# Redesigning a minibinder against a Pseudomonas GGDEF protein

The target is a GGDEF domain-containing protein from an unclassified Pseudomonas.

Target sequence: MAYKDTLTGLPNRRAFMDRLGTTLTDATSAAPLFFLMLDIDDFKKVNDGFGHDVGDQVLIAVAAILREHSHGHNYARMGGEEFAVAAHVANAAQAQELARTIVAAVNSAQVCGLSLSISIGLADHQPQESLLSLMHRADQALYDAKSDGKNRYAMARQVVMVV

Starting binder sequence: MLTREERIREFREALKDAKEHFEKMLGLAIDELRGTGDPEEIAKLFELIESIFASYERRVEDAIEEYRQ

Modelled complex:
């Protein structure tokens, strides 16, 4: 209960943040960390148009899709229609493929007979970057994805160092 | 095609969403600032706070532009 979302059975925000904090304090990392912030597109309209029972069914179905595609990664329902994945993969292309696959899976699933979509903001963890900074960059990328038409992912901009 | 009333409602909702997001992110940054005394970490938190303000300004500007369309 303290570490799981009761509706979807996914790890909750507390479980996600605890695991992420532990991972970041480890000195050794075999693969770079990527953070995905996910948000179901137009979820308020689903609740308003079809009721909260359908909205809950959508959350459960999206959670199942996330669980299937995020196997082996740290993932969670963060609250409301928001989800997160923290993935240790070799490079940005692998993280982008994970995001692309989730976007496509949600859109093709016809959950509750609905043509749903999800938008994803993706950020690469920078050396000595705080968790809050990483999450903020992913959130800005998520905003870009929604602004660019939804049903897609966007990659956060890297910080440019002037030497 | 949205009616004028619908456009105003969407504008107000976009501004509300931007404000709530800003308050959440700023609150988290201030909480971290309250908990750290390291000058290097404080400087990073100031940079983050500046970025949070810039994000808010961008979201407000986008809401205005969306209304104009």
């Amino acid at each position: 209960m303290a570490y799981k979302d009761t509706l979807t059975g996914l790890p909750n925000r507390r479980a996600f943040m605890d695991r992420l904090g532990t991972t970041l304090t480890d000195a050794t990392s075999a693969a770079p960390l990527f953070f995905l912030m996910l948000d179901i597109d137009d979820f308020k309209k689903v609740n308003d148009g079809f009721g909260h029972d359908v909205g809950d069914q959508v959350l459960i179905a999206v959670a199942a899709i996330l669980r299937e595609h995020s196997h082996g990664h740290n993932y969670a329902r963060m609250g409301g229609e928001e989800f997160a994945v923290a993935a240790h993969v070799a490079n940005a292309a692998q993280a982008q493929e994970l995001a692309r696959t989730i976007v496509a899976a949600v859109n093709s699933a016809q959950v509750c007979g609905l043509s749903l979509s999800i938008s994803i903001g993706l950020a690469d963890h920078q050396p000595q970057e705080s968790l809050l900074s990483l999450m903020h960059r992913a959130d800005q990328a998520l905003y870009d994805a929604k602004s660019d038409g939804k049903n897609r992912y966007a990659m956060a901009r890297q910080v440019v160092m002037v030497v | 095609m949205l009616t004028r009333e619908e456009r105003i409602r969407e504008f107000r909702e976009a501004l509300k969403d931007a404000k709530e997001h800003f308050e959440k992110m700023l609150g988290l940054a201030i909480d971290e600032l309250r908990g750290t005394g390291d000058p290097e970490e404080i400087a990073k938190l100031f940079e983050l706070i500046e970025s949070i303000f810039a994000s808010y300004e961008r979201r407000v500007e986008d809401a205005i532009e969306e209304y104009r369309q």

All structures and outcomes below are computed predictions, so real binding may differ.

## Variant 1

The first replacement in the binder is I to A at position 52, where isoleucine rests against the target's H136.

This variant is a poorer predicted binder than the starting design, which remains the reference, the best design so far. Alanine only grazes H136, and the binder's K44 loses its hydrogen bond to the backbone of target Q128. A methyl group is probably too small to cover the histidine ring.

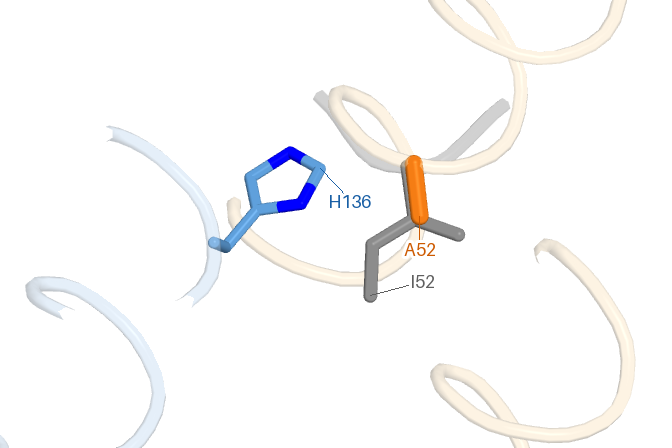
I to A at position 52 beside target H136, with the old side chain gray, the new one orange and the target blue. Throughout, dashed lines are the polar contacts of just the one model drawn; the discussion ignores those that don't recur across predictions.

## Variant 2

Three replacements come together: K to Q at position 44, R to K at 58 and R to V at 59. The binder's K44 hydrogen-bonds to target Q128. Both arginines lie against target Y143, with R58 forming a salt bridge to target D144 and R59 to D139.

The result is a much poorer predicted binder. Q44 and K58 hardly reach their partners, and V59 keeps only Y143. Losing both salt bridges is a plausible cause.

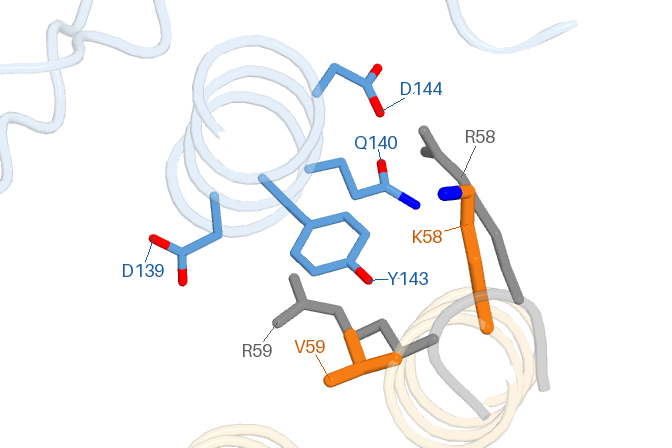
R to K at position 58 and R to V at 59, with target D139, Q140, Y143 and D144.

## Variant 3

This variant combines L to F at position 28, E to Q at 32 and R to W at 59. L28 and E32 both contact target L132, while R59 pairs with target D139 and touches Y143.

It is a far poorer predicted binder than the reference. F28 adds target R13 and M135, Q32 only brushes L132, and W59 meets Q140 and Y143 without a salt bridge. The binder shifts, and its R58 and D62 lose their contacts with Y143. The larger rings may gain contacts at the expense of the overall fit.

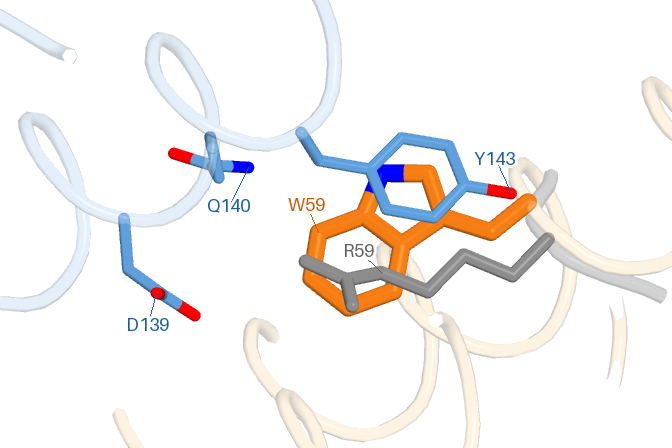
R to W at position 59, with target D139, Q140 and Y143.

## Variant 4

Here L to F at position 28 joins L to I at 48 and R to I at 59. On the target, L28 touches L132, L48 spans L132, S133 and H136, and R59 engages D139 and Y143.

The combination gives a poorer predicted binder. F28 trades L132 for target R13, M78 and M135, I48 loses H136, and I59 retains only Y143. The binder's K24 takes over the salt bridge to D139, apparently without making up for these losses.

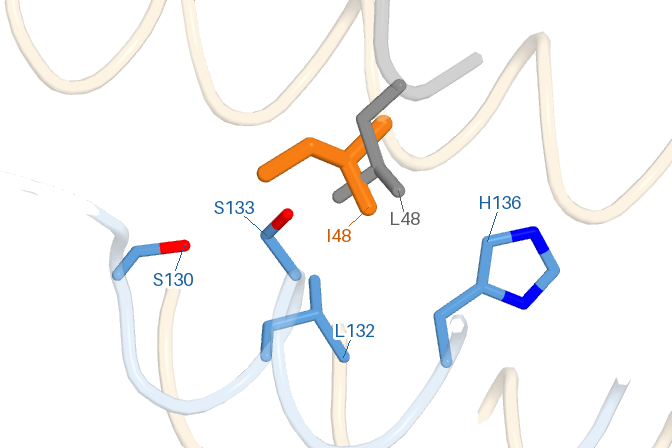
L to I at position 48, with target S130, L132, S133 and H136.

## Variant 5

The replacements are E to M at position 13, I to V at 52 and R to K at 58. E13 forms a salt bridge with the target's K44, I52 covers target H136, and R58 contacts target Y143 and D144.

This design is a poorer predicted binder. M13 touches K44 without pairing charges, V52 still meets H136, and K58 keeps the D144 bridge but loses Y143. Lysine may preserve arginine's charge without matching its packing, although any of the three replacements could be responsible.

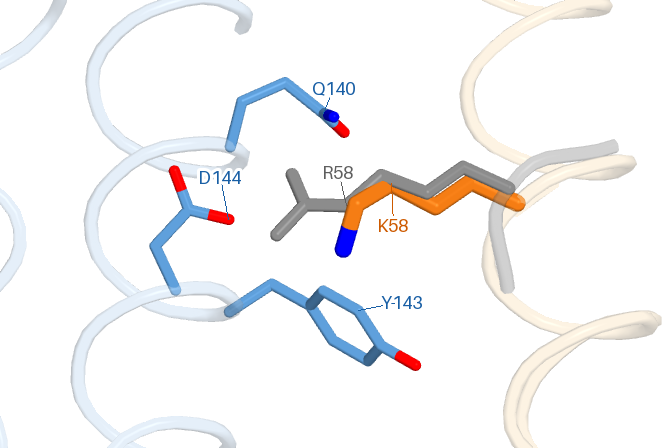
R to K at position 58, with target Q140, Y143 and D144.

## Variant 6

Next come E to H at position 13, L to M at 48 and R to Q at 59. E13 and R59 form salt bridges with target K44 and D139, respectively, and L48 sits against target L132, S133 and H136.

A poorer predicted binder results. H13 contacts target K44 and K45 and hydrogen-bonds to target D48, M48 keeps leucine's partners, and Q59 touches only Y143. New salt bridges form from binder E10 and D17, but D17 also approaches the like-charged target E81. That repulsion and the lost bridges may outweigh the gains.

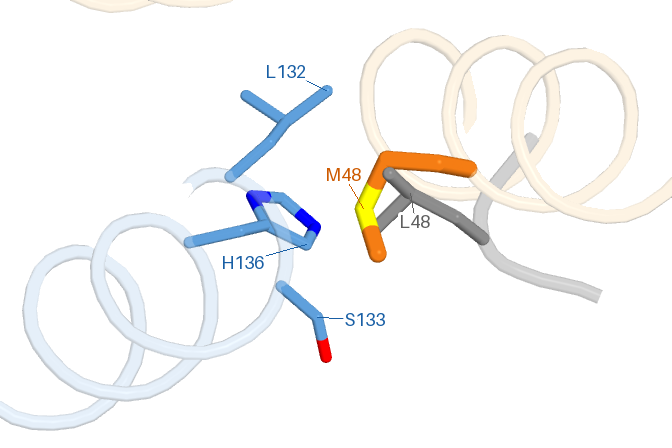
L to M at position 48, with target L132, S133 and H136.

## Variant 7

R to S at position 58 replaces the arginine that lies along target Y143 and pairs with D144.

This alone makes a poorer predicted binder. Serine has no lasting contact with the target, suggesting that arginine's reach, charge or both matter here.

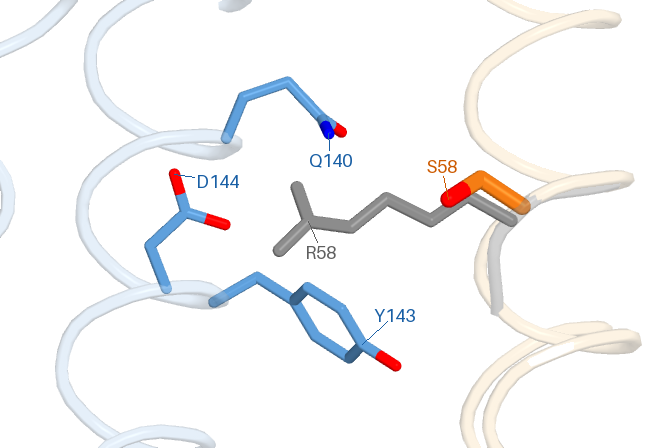
R to S at position 58, with target Q140, Y143 and D144.

## Variant 8

M to F at position 25 alters a residue of the binder's first helix that rests on target L132 and H136.

The variant is a better predicted binder and becomes the reference. F25 keeps both contacts and adds target M135 and D139, while binder H21 loses its hydrogen bond and packing with D139. The broad, rigid ring probably covers this face of the target helix more fully than methionine.

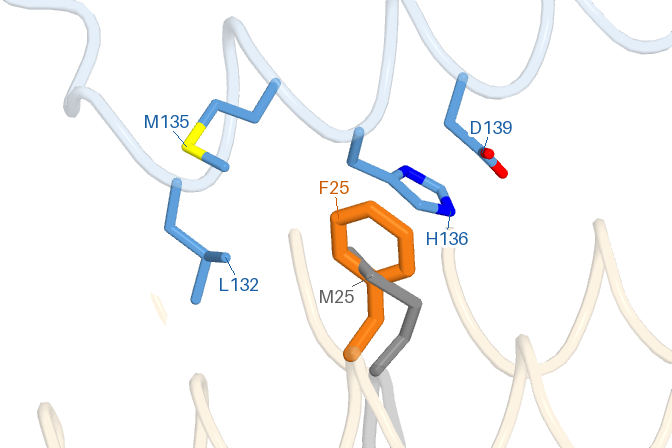
M to F at position 25, with target L132, M135, H136 and D139.

## Variant 9

With F25 in place, the next replacement is S to L at position 51. In this reference, serine only skims target H136.

The variant is a comparable predicted binder, and the reference stands. Leucine also just skims H136, while binder S55 gains a hydrogen bond to it. Position 51 seems peripheral to the interface.

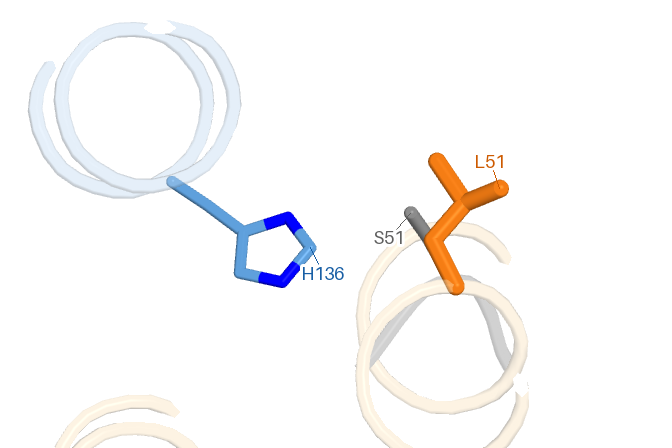
S to L at position 51, with target H136.

## Variant 10

This variant carries E to I at position 32, R to D at 58 and R to I at 59. E32 contacts target L132, and the arginines engage target D139, Y143 and D144.

It is a much poorer predicted binder. It cannot be placed reliably on the target, so its contacts are unknown. Removing two positive charges and introducing a negative one near D144 would plausibly disfavor this acidic patch.

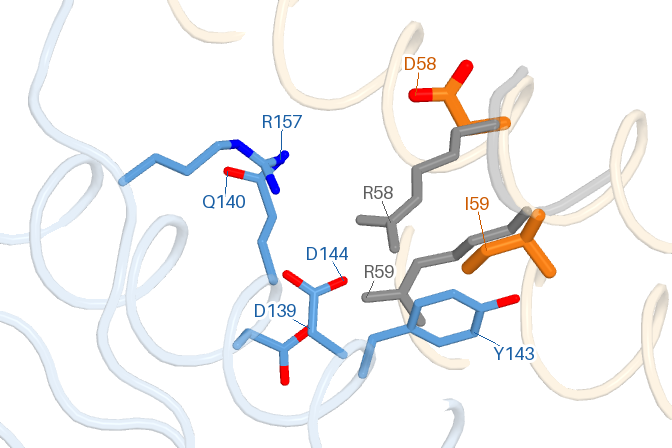
R to D at position 58 and R to I at 59, with target D139, Q140, Y143 and D144.

## Variant 11

H to N at position 21 accompanies L to A at 28 and S to L at 51. H21 lightly touches target E82 and D139, L28 rests on target L132, and S51 grazes target H136.

Together they yield a better predicted binder, and all three join F25 in the reference. N21 hydrogen-bonds to D139, A28 still contacts L132, and L51 remains marginal. The amide may suit D139 better with F25 nearby, and alanine may ease crowding. Since L51 alone made little difference, the other two are likelier contributors, but their effects cannot be separated.

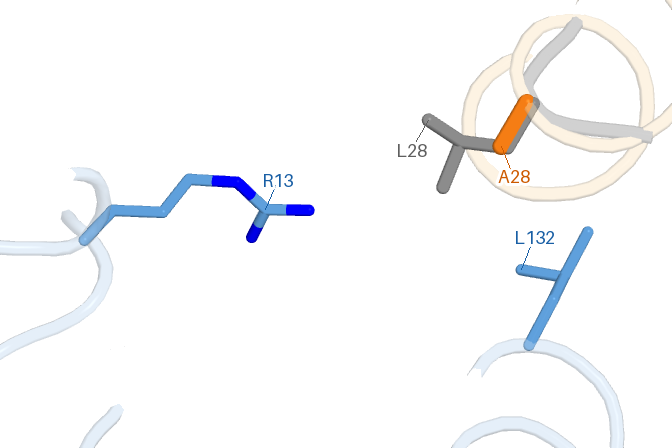
L to A at position 28, with target R13 and L132.

## Variant 12

The replacements are E to D at position 13, R to L at 58 and R to Y at 59. E13 now scarcely meets target K44. The arginines hold target D139, Y143 and D144, and R59 also hydrogen-bonds to target Q140.

The outcome is a far poorer predicted binder. D13 settles against K44, L58 makes no stable contact, and Y59 retains only Y143. Neutral bulk appears to be no substitute for the arginines' polar interactions.

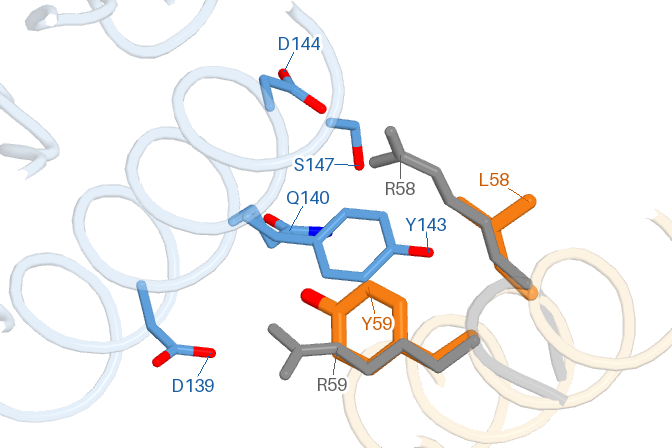
R to L at position 58 and R to Y at 59, with target D139, Q140, Y143 and D144.

## Variant 13

D to L at position 17 is combined with L to F at 51 and R to F at 59. D17 has no persistent target partner, L51 brushes target H136, and R59 engages target D139, Q140 and Y143.

This design is a much poorer predicted binder. No dependable bound arrangement emerges, so contacts cannot explain the result. One possible factor is that phenylalanine can form neither R59's salt bridge nor its hydrogen bond.

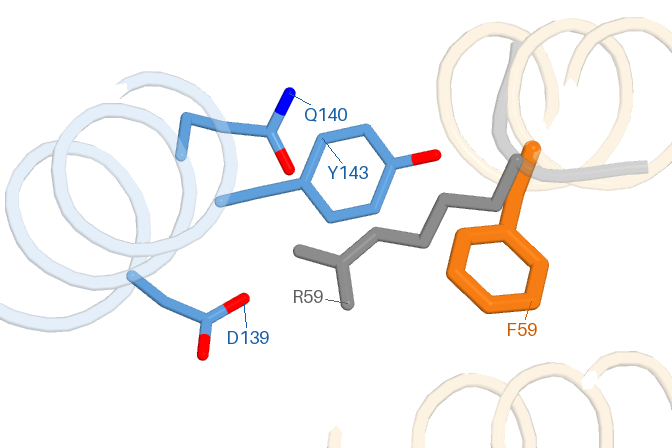
R to F at position 59, overlaid on the reference pose, with target D139, Q140 and Y143.

## Variant 14

L to G at position 48 replaces the leucine lying across target L132, S133 and H136.

The glycine variant is a poorer predicted binder. G48 makes no sustained contact, and binder A28 also loses L132. Leucine probably supplies useful nonpolar packing, and glycine may additionally loosen the helix.

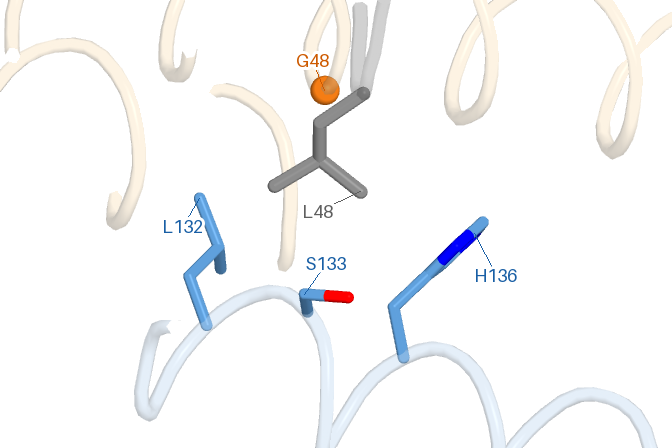
L to G at position 48, with target L132, S133 and H136.

## Variant 15

Here the replacements are E to D at position 13, E to R at 32 and I to E at 52. E13 grazes target K44, E32 leans on target L132, and I52 covers target H136.

Compared with the reference, this is a poorer predicted binder. D13 contacts K44, R32 loses touch with the target, and E52 stays against H136 while adding a hydrogen bond. That bond may not repay the lost L132 contact or the cost of partly burying a charge.

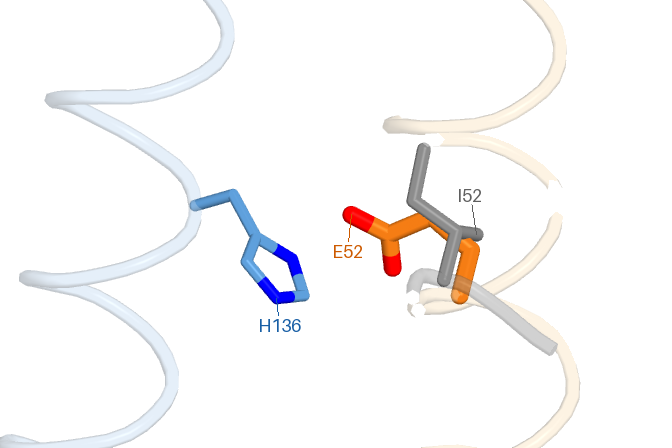
I to E at position 52, with target H136.

## Variant 16

L to I at position 51 exchanges a leucine that hardly touches target H136 for its isomer.

The two designs are similar predicted binders, so the reference keeps leucine. Isoleucine makes equally slight contact, consistent with a position at the rim.

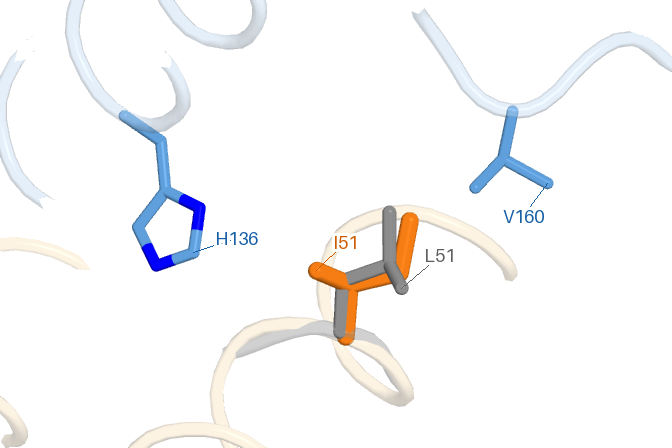
L to I at position 51, with target H136 and V160.

## What the target wants from a binder

The best design is variant 11, a much better predicted binder than the start, with a confidently modelled interface. It carries N21, F25, A28 and L51.

Final sequence: MLTREERIREFREALKDAKENFEKFLGAAIDELRGTGDPEEIAKLFELIELIFASYERRVEDAIEEYRQ

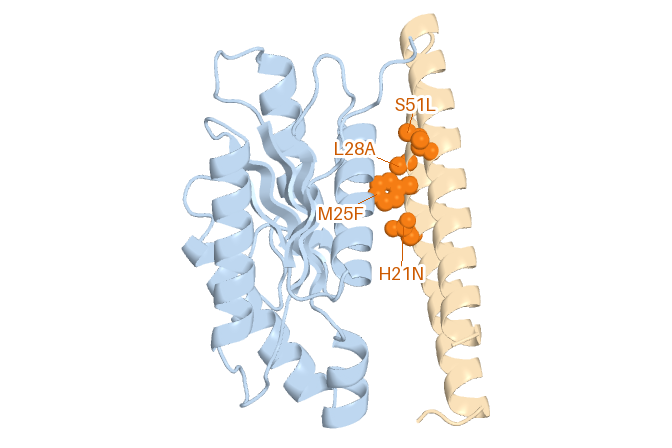
The final complex, with the target pale blue, the binder pale orange and side chains that differ from the start as orange spheres.

The predictions favor nonpolar cover over target L132, M135 and H136: an aromatic ring at binder position 25, leucine at 48 and isoleucine at 52. Alanine suffices at 28 alongside asparagine at 21, which donates a hydrogen bond to target D139. Position 51 accepts serine, leucine or isoleucine.

Farther along the target helix, they favor arginines at binder positions 58 and 59, which pair with target D144 and D139 while lying against Y143. Every variant lacking either is a poorer predicted binder, although R59 is never replaced alone. The choices to avoid are therefore neutral or acidic residues at 58 and 59, and very small side chains at 48 and 52.